Designing a minibinder against MprA

The target is the bacterial response regulator MprA: MNTRKKILLVDDDLDLLEQNKLLIESKGYEVITATSGKEGFEVFKKTKPDACVVDLIMEEHDSGFVLCYRIKNDEHGKKIPVFILTSATYDTGFKFGASTSEEREWIKADALIHKPVIIEEFVEKLEAFYELKK

The starting design is a 71-residue minibinder: SRISRERRAMEYTLQSYRVVKEYKARIREDTGFRLTRAEVIKRMPNAPDWAIDFALEVAEPFRQEQIKLAQ

Here is the predicted structure of the unmutated complex.
């Protein structure tokens, strides 16, 4: 039980990356970091984390949705929770997977987490995922 | 702003999915139809390269299935 779960955290904002890393580590997780979608997928493949947390936008020309899609198509990645961090509110008129069942199929994130990260809510979502897999 | 960038990224991601949805429907009616980069650009004329690349990536399994069925 005390095997530390590894969380891959991907964000090109180094200050937020460090803040969120410390916050997640405070709950007993090991945190592995990357600063781009490309590095994020490479690190994911190399380290096979137990969960991924990816920022919605990264570097000029990346999207957390693209990284999430790639992780969830991987044999390991489809078995773990992948969350997207966003500054946009759910009420802005954009709805992840809410408009059609097909769009829900293409948006693979297991949850959206609004910034700033509330660590108790994060742990709750993570443990809920692991409970459902039982 | 970062919020505006997030909205644009989401909009382009949804455009990529819609292009693939159209492709899937089109090949059921016209098995000769091919989704090329030029065809994606025509449907997403101001999209950044990553969104065009994403549409092609998402379409690839269906393109491979189409090729296999043509054999």
């Amino acid at each position: 039980m005390n095997t530390r779960k590894k969380i891959l955290l991907v964000d090109d904002d180094l200050d937020l990356l460090e803040q969120n890393k410390l916050l997640i580590e405070s709950k007993g997780y090991e945190v592995i970091t990357a600063t781009s979608g490309k590095e994020g997928f490479e690190v994911f493949k190399k380290t096979k984390p137990d969960a991924c947390v990816v920022d919605l936008i990264m570097e000029e020309h990346d999207s957390g949705f693209v990284l999430c899609y790639r992780i969830k198509n991987d044999e390991h990645g489809k078995k773990i929770p992948v969350f997207i961090l966003t500054s946009a509110t759910y009420d802005t008129g954009f709805k992840f997977g809410a408009s059609t069942s097909e769009e829900r199929e293409w948006i693979k994130a297991d949850a959206l987490i609004h910034k700033p990260v509330i660590i108790e809510e994060f742990v709750e979502k993570l443990e809920a995922f692991y409970e459902l897999k039982k | 702003s970062r919020i505006s960038r997030e909205r644009r990224a989401m909009e382009y991601t949804l455009q990529s999915y819609r292009v693939v949805k159209e492709y899937k429907a089109r090949i059921r009616e016209d098995t000769g139809f091919r989704l090329t980069r030029a065809e994606v650009i025509k449907r997403m004329p101001n999209a950044p390269d990553w969104a065009i690349d994403f549409a092609l990536e998402v379409a690839e399994p269906f393109r491979q299935e189409q090729i296999k069925l043509a054999q």

The site spans target helices carrying Phe65, Val66, Tyr69, Arg70 and Trp106, together with nearby strands and loops around Ile57, Thr86 and Phe94. The binder meets it with helix 1, which runs from target Ile57 past Phe65 to Trp106, and helix 3, which lies along the target from His61 to Arg70. Every structure and effect described here is predicted by computer, not measured.

Each trial mutates the binder and is compared with the baseline, the best design so far.

1. What happens with Arg7 to Tyr, Arg18 to Gly and Glu57 to Arg? Arg7 only brushes target Thr92 and Phe94, and Arg18 grazes target Glu103, while Glu57 forms a salt bridge with target Arg70. Result: The design ranks lower, and the binder cannot be placed reliably. Facing Arg70 with another positive charge is a plausible cause, though the three mutations are not separated.

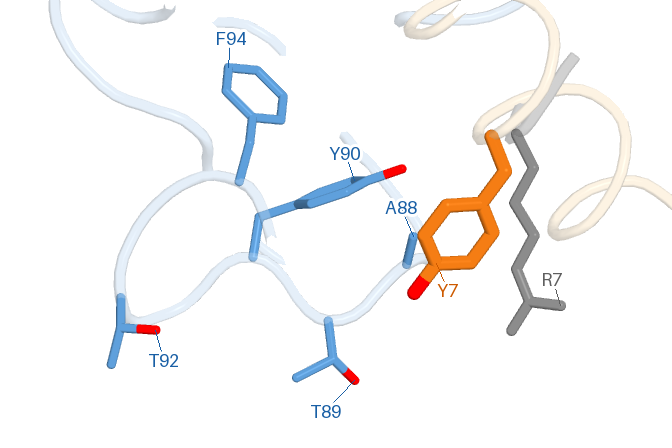
Arg7 to Tyr near target Tyr90, Thr92 and Phe94, with the old side chain gray, the new one orange and target residues blue. In every panel, a dashed line is a polar contact in that particular model; some don't hold up in repeat predictions, and the text doesn't count them.

2. Does Gln15 to Leu make a difference? This helix 1 glutamine has no consistent contact with the target. Result: The ranking is about the same, and the baseline stays. Leucine finds no partner either, so its extra hydrophobic surface probably goes unused.

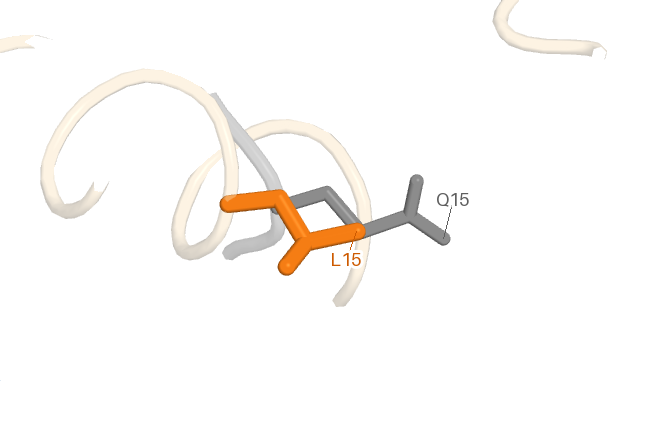
Gln15 to Leu, with no target residue close enough to draw.

3. How about Arg7 to Ala, Ala9 to Phe and Glu57 to Asp? Arg7 skims target Thr92 and Phe94, Ala9 just reaches target Leu56 and Ile57, and Glu57 pairs with target Arg70. Result: This version comes out behind in the prediction, with no dependable binding position. Phenylalanine may crowd the target loop, or the shorter aspartate may reach Arg70 poorly.

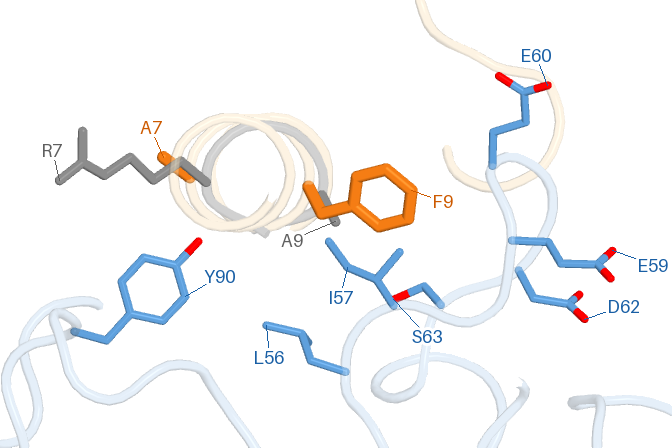
Ala9 to Phe and Arg7 to Ala, with target Leu56, Ile57 and Tyr90.

4. What follows from Arg2 to Val? The arginine makes a salt bridge with target Asp55 and a hydrogen bond to the target's Ile57 backbone, and lies close to the positive target Lys115. Result: The two designs rank about level, so Arg2 stays. Valine merely brushes target Ser87. Perhaps losing the attractions is offset by relieving the repulsion.

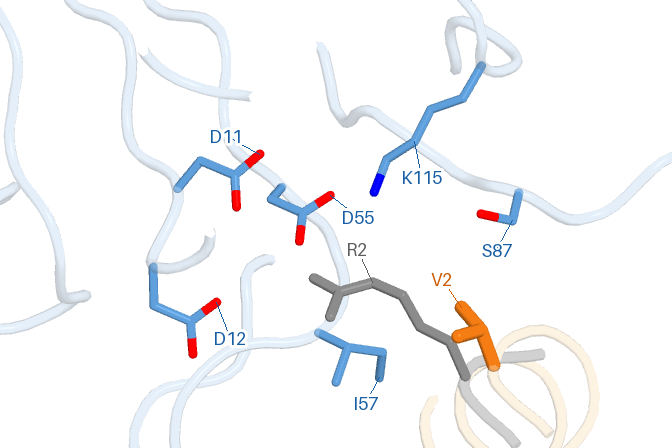
Arg2 to Val, with target Asp55, Ile57, Ser87 and Lys115.

5. What does Glu6 to Gln do? The glutamate nestles against target Leu56, Ile57, Thr86 and Ser87, hydrogen bonding to Thr86 and to the backbone of Ser87 and Ala88. Result: Glutamine ranks lower, and no reliable arrangement of the complex emerges. Since the side chains are similar in size, the likely requirement is the charged carboxylate, whose oxygens can both accept hydrogen bonds.

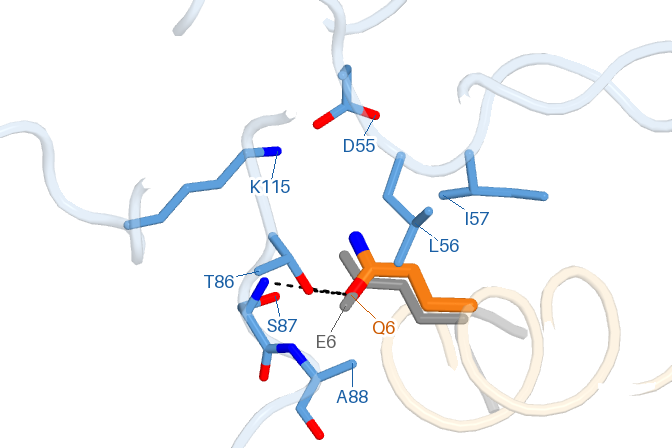
Glu6 to Gln, with target Leu56, Ile57, Thr86, Ser87 and Ala88.

6. How does Trp50 to Met fare? This helix 3 tryptophan rests on target His61, Ser63 and Val66. Result: The mutant comes out behind. Methionine keeps only His61, suggesting that a flexible chain cannot cover the patch as the broad ring does. Elsewhere, binder Met10 gains target Tyr90 and binder Phe54 gains target Trp106, but binder Tyr17 loses its hydrogen bond to the Trp106 backbone.

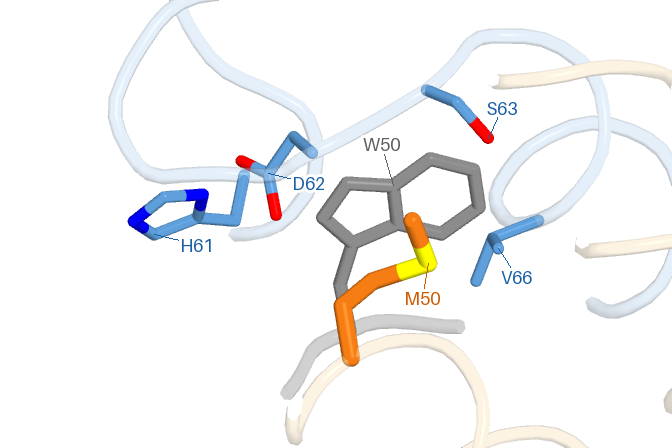
Trp50 to Met, with target His61, Ser63 and Val66.

7. What about Arg7 to Val, Met10 to Trp and Trp50 to Tyr? Arg7 lightly touches target Thr92 and Phe94, Met10 sits among target Phe65, Phe94 and Phe96, and Trp50 covers target His61, Ser63 and Val66. Result: Together they rank lower. Val7 grazes Phe94, Trp10 keeps the phenylalanines and adds target Ile107, and Tyr50 loses Val66. That loss echoes trial 6 and may be responsible, although Trp10 could also be too bulky.

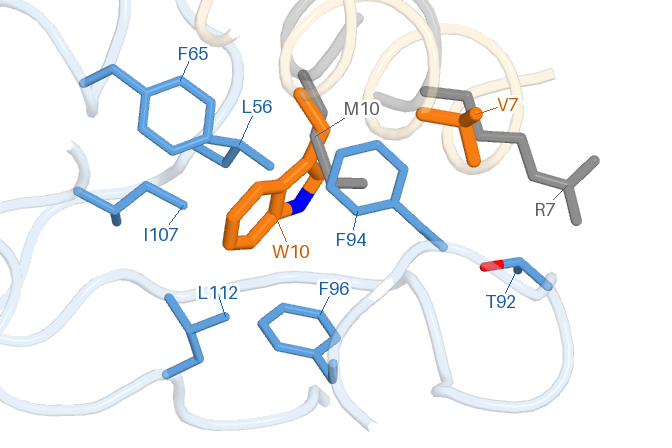
Met10 to Trp and Arg7 to Val, with target Phe65, Phe94, Phe96 and Ile107.

8. Where do Arg5 to Glu, Arg7 to Leu and Arg18 to Lys lead? Arg5 leans on target Ile57, while Arg7 skims target Thr92 and Phe94 and Arg18 skims target Glu103. Result: The prediction is essentially unchanged, and the starting design remains the baseline. Glu5 only grazes Ile57, and the other two make no lasting contact. These positions seem to contribute little in this design.

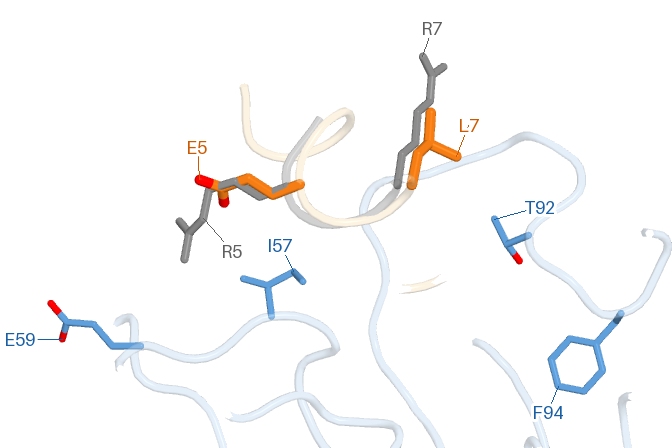
Arg7 to Leu and Arg5 to Glu, with target Ile57, Glu59, Thr92 and Phe94.

9. What is the effect of Lys21 to Asn? The lysine, on helix 1, lies against target Glu102 and forms a salt bridge with it. Result: The design ranks far higher and becomes the baseline. Asn21 settles against target Trp106, and binder Glu57 gains contact with target Tyr69. An exposed salt bridge is often worth little in water, so a compact side chain against the tryptophan may be the better trade.

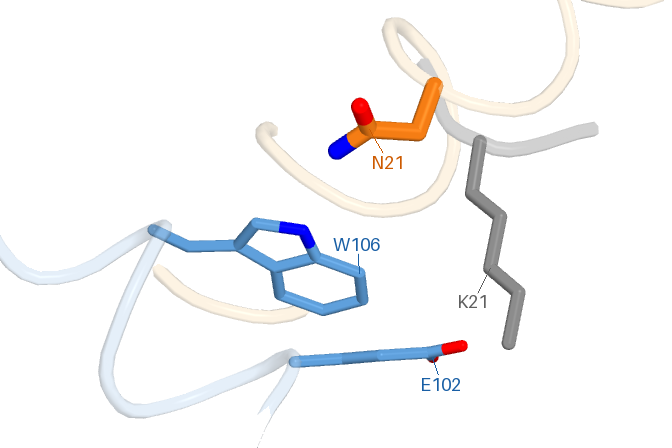
Lys21 to Asn, with target Glu102 and Trp106.

10. How do Ile3 to Leu, Arg43 to Glu and Trp50 to Tyr compare? Ile3 touches target Ser87, Arg43 on helix 2 has no regular target partner, and Trp50 spans target His61, Ser63 and Val66. Result: The combination comes out far behind. Leu3 shifts to target Ala88, Glu43 stays out of contact, and Tyr50 holds only His61. Reduced coverage at position 50 is again a suspect, though not an isolated one.

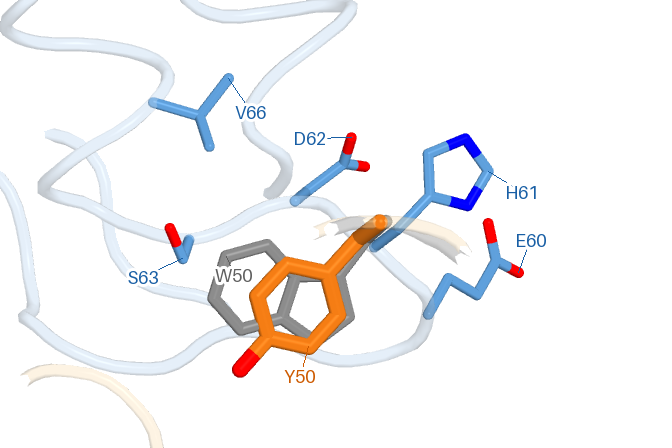
Trp50 to Tyr, with target His61, Ser63 and Val66.

11. Does Ile41 to Lys change anything? This helix 2 isoleucine makes no sustained contact with the target. Result: Lysine ranks lower. It does not engage the target either, so the contacts offer no explanation. One possibility is that a charge here disturbs the binder's own fold.

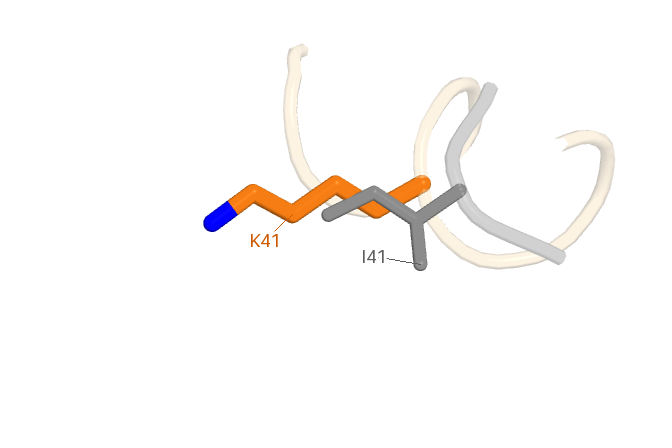
Ile41 to Lys, with no target residue near enough to show.

12. What comes of Met10 to Tyr, Arg26 to Gln and Pro61 to Asp? Met10 now lies against target Phe65 and Phe94, while Arg26 and Pro61 have no consistent target contacts. Result: The design comes out ahead, and all three mutations join Asn21 in the baseline. Tyr10 keeps both phenylalanines, reaches target Ile107 and hydrogen bonds to target Ser99. Asp61 hydrogen bonds to target Tyr69 and Asn73, and Gln26 remains uninvolved. Either set of new contacts could help, as could removing a proline from helix 3.

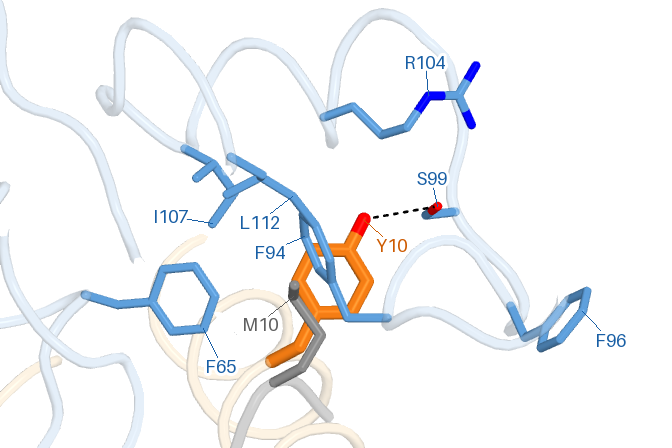
Met10 to Tyr, with target Phe65, Phe94, Ser99 and Ile107.

13. How does the design respond to Asp61 to His? The aspartate hydrogen bonds to target Tyr69 and Asn73. Result: It ranks far lower. Histidine keeps the bond to Tyr69 but only rests against Asn73. Contacts also shift on helix 1, where Tyr10 trades target Ser99 for Glu103 and Leu14 loses target Glu103 and Ile107. A small carboxylate able to bond with both partners may help seat the whole binder.

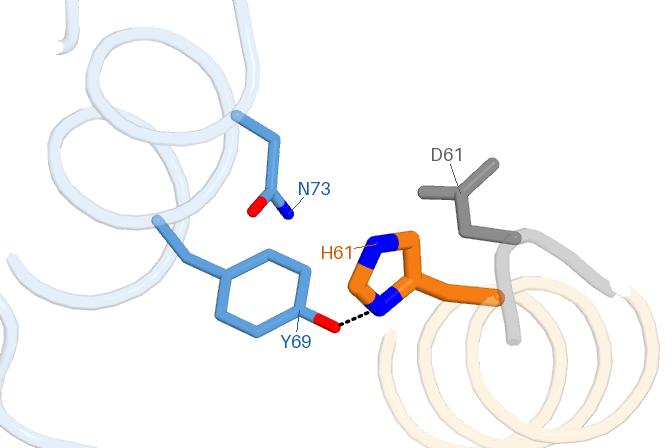
Asp61 to His, with target Tyr69 and Asn73.

14. What about Arg18 to His? In this baseline the arginine lies along target Glu103 and Trp106 and forms a salt bridge with Glu103. Result: Histidine comes out behind. It turns to target Glu102 and hydrogen bonds there, while, among other shifts, binder Tyr10 loses target Ser99 and Ile107. Arginine's reach and charge probably count for more now than in trial 8, when it hardly met the target.

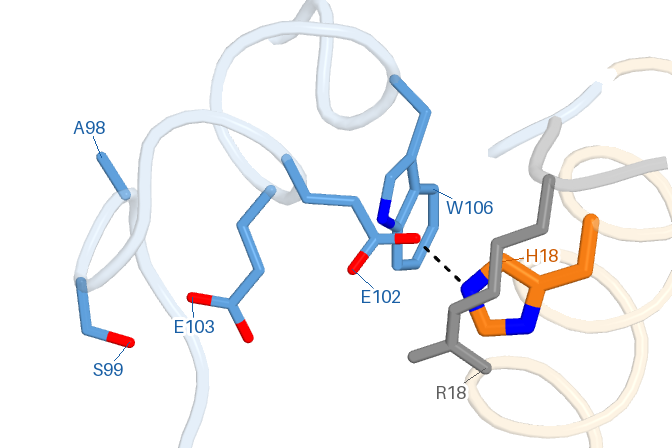
Arg18 to His, with target Glu102, Glu103 and Trp106.

15. Where do Tyr10 to Met, Asn21 to Met and Tyr23 to Phe leave the design? Tyr10 contacts target Phe65, Phe94, Ile107 and Ser99, Asn21 touches target Trp106, and Tyr23 has no stable target partner. Result: The prediction puts it far behind. Met10 retains the hydrophobic contacts without the Ser99 hydrogen bond, Met21 still meets Trp106, and Phe23 stays out of contact. Such modest contact changes do not explain so large a drop.

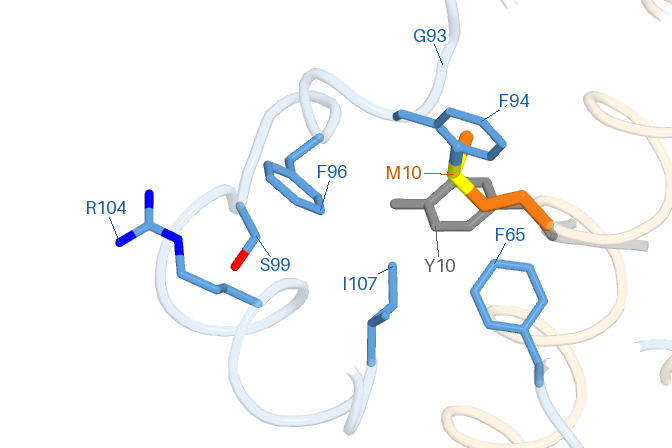
Tyr10 to Met, with target Phe65, Phe94, Ser99 and Ile107.

16. What happens with Arg7 to Val, Tyr10 to Leu and Arg18 to Phe? Arg7 grazes target Thr92 and Phe96, Tyr10 has the same partners as before, and Arg18 engages target Glu103 and Trp106. Result: This design ranks far lower. Val7 meets target Tyr90, Leu10 loses target Ile107 and Ser99, and Phe18 only skims Trp106. The missing salt bridge and the shorter reach at position 10 may both contribute.

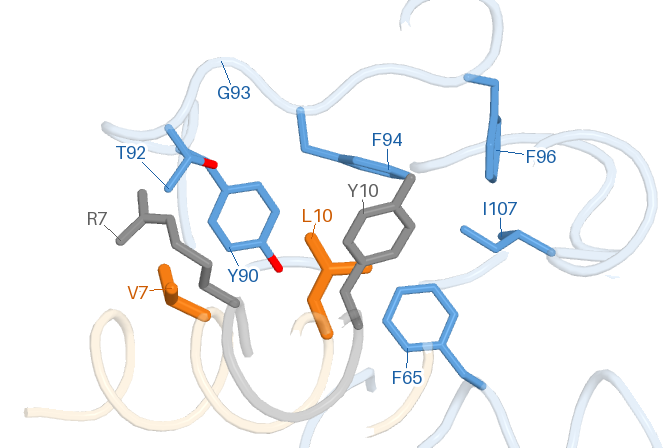
Tyr10 to Leu and Arg7 to Val, with target Phe65, Tyr90, Phe94 and Ile107.

17. What does Tyr10 to Phe do alone? The tyrosine ring touches target Phe65, Phe94 and Ile107, and its hydroxyl bonds to target Ser99. Result: The designs rank about even, and Tyr10 stays. Phenylalanine sits against target Phe65, Phe96 and Ile107 with no bond to Ser99. The hydroxyl therefore looks dispensable when a ring of this size fills the space.

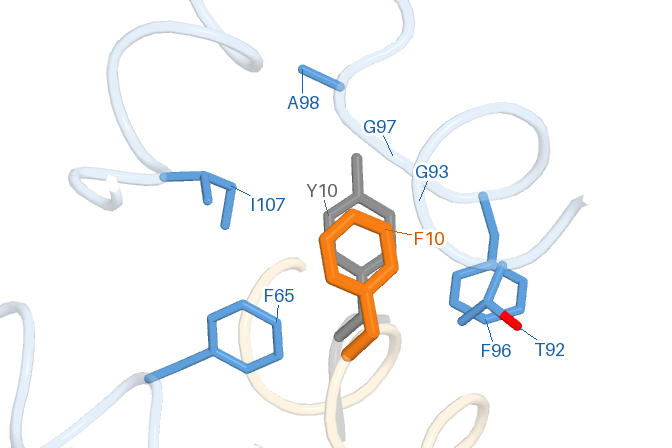
Tyr10 to Phe, with target Phe65, Phe96 and Ile107.

18. How do Glu6 to Ser, Arg18 to Lys and Phe54 to Met fare? Glu6 touches target Leu56 and Ile57 and hydrogen bonds to target Thr86 and Ser87, near the like-charged Asp55. Arg18 engages target Glu103 and Trp106, and Phe54 rests on target Val66 and Tyr69. Result: The variant comes out far behind. Ser6 keeps only Ile57, Lys18 loses both partners, and Met54 retains its two. Trials 5 and 14 suggest that the losses at positions 6 and 18 matter, though neither is isolated here.

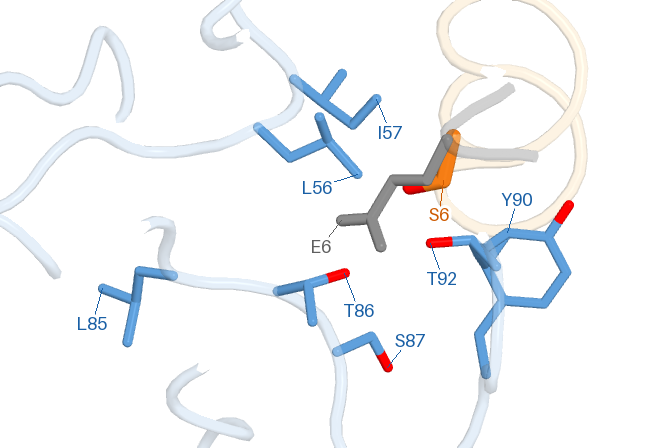
Glu6 to Ser, with target Leu56, Ile57, Thr86 and Ser87.

The best design overall is that of trial 12, carrying Met10 to Tyr, Lys21 to Asn, Arg26 to Gln and Pro61 to Asp. It ranks far higher than the start, with a confidently predicted interface.

Its sequence is: SRISRERRAYEYTLQSYRVVNEYKAQIREDTGFRLTRAEVIKRMPNAPDWAIDFALEVAEDFRQEQIKLAQ

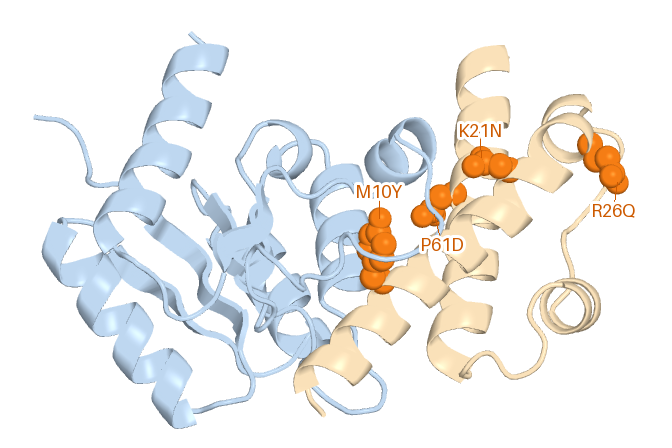
The final complex, with the target pale blue, the binder pale orange and side chains that differ from the start as orange spheres.

What, then, does MprA want from a binder? On helix 1, the predictions favor glutamate at position 6 to accept hydrogen bonds from target Thr86 and Ser87, and tyrosine or phenylalanine at 10 against target Phe65 and Ile107. They prefer arginine at 18 to reach target Glu103, and asparagine over lysine at 21, beside target Trp106. Binder Thr13, Leu14 and Tyr17 complete this face but are untested.

On helix 3, they favor a broad tryptophan at 50 across target His61, Ser63 and Val66, and aspartate at 61 to bond with target Tyr69 and Asn73. Between these, the binder's hydrophobic Phe54 and its acidic Glu57, paired with target Arg70, seem worth keeping, although they change only alongside other mutations. The predictions argue against neutralizing position 6, shrinking 50, placing histidine at 18 or 61, or putting lysine at 41, even though that position makes no sustained contact with the target.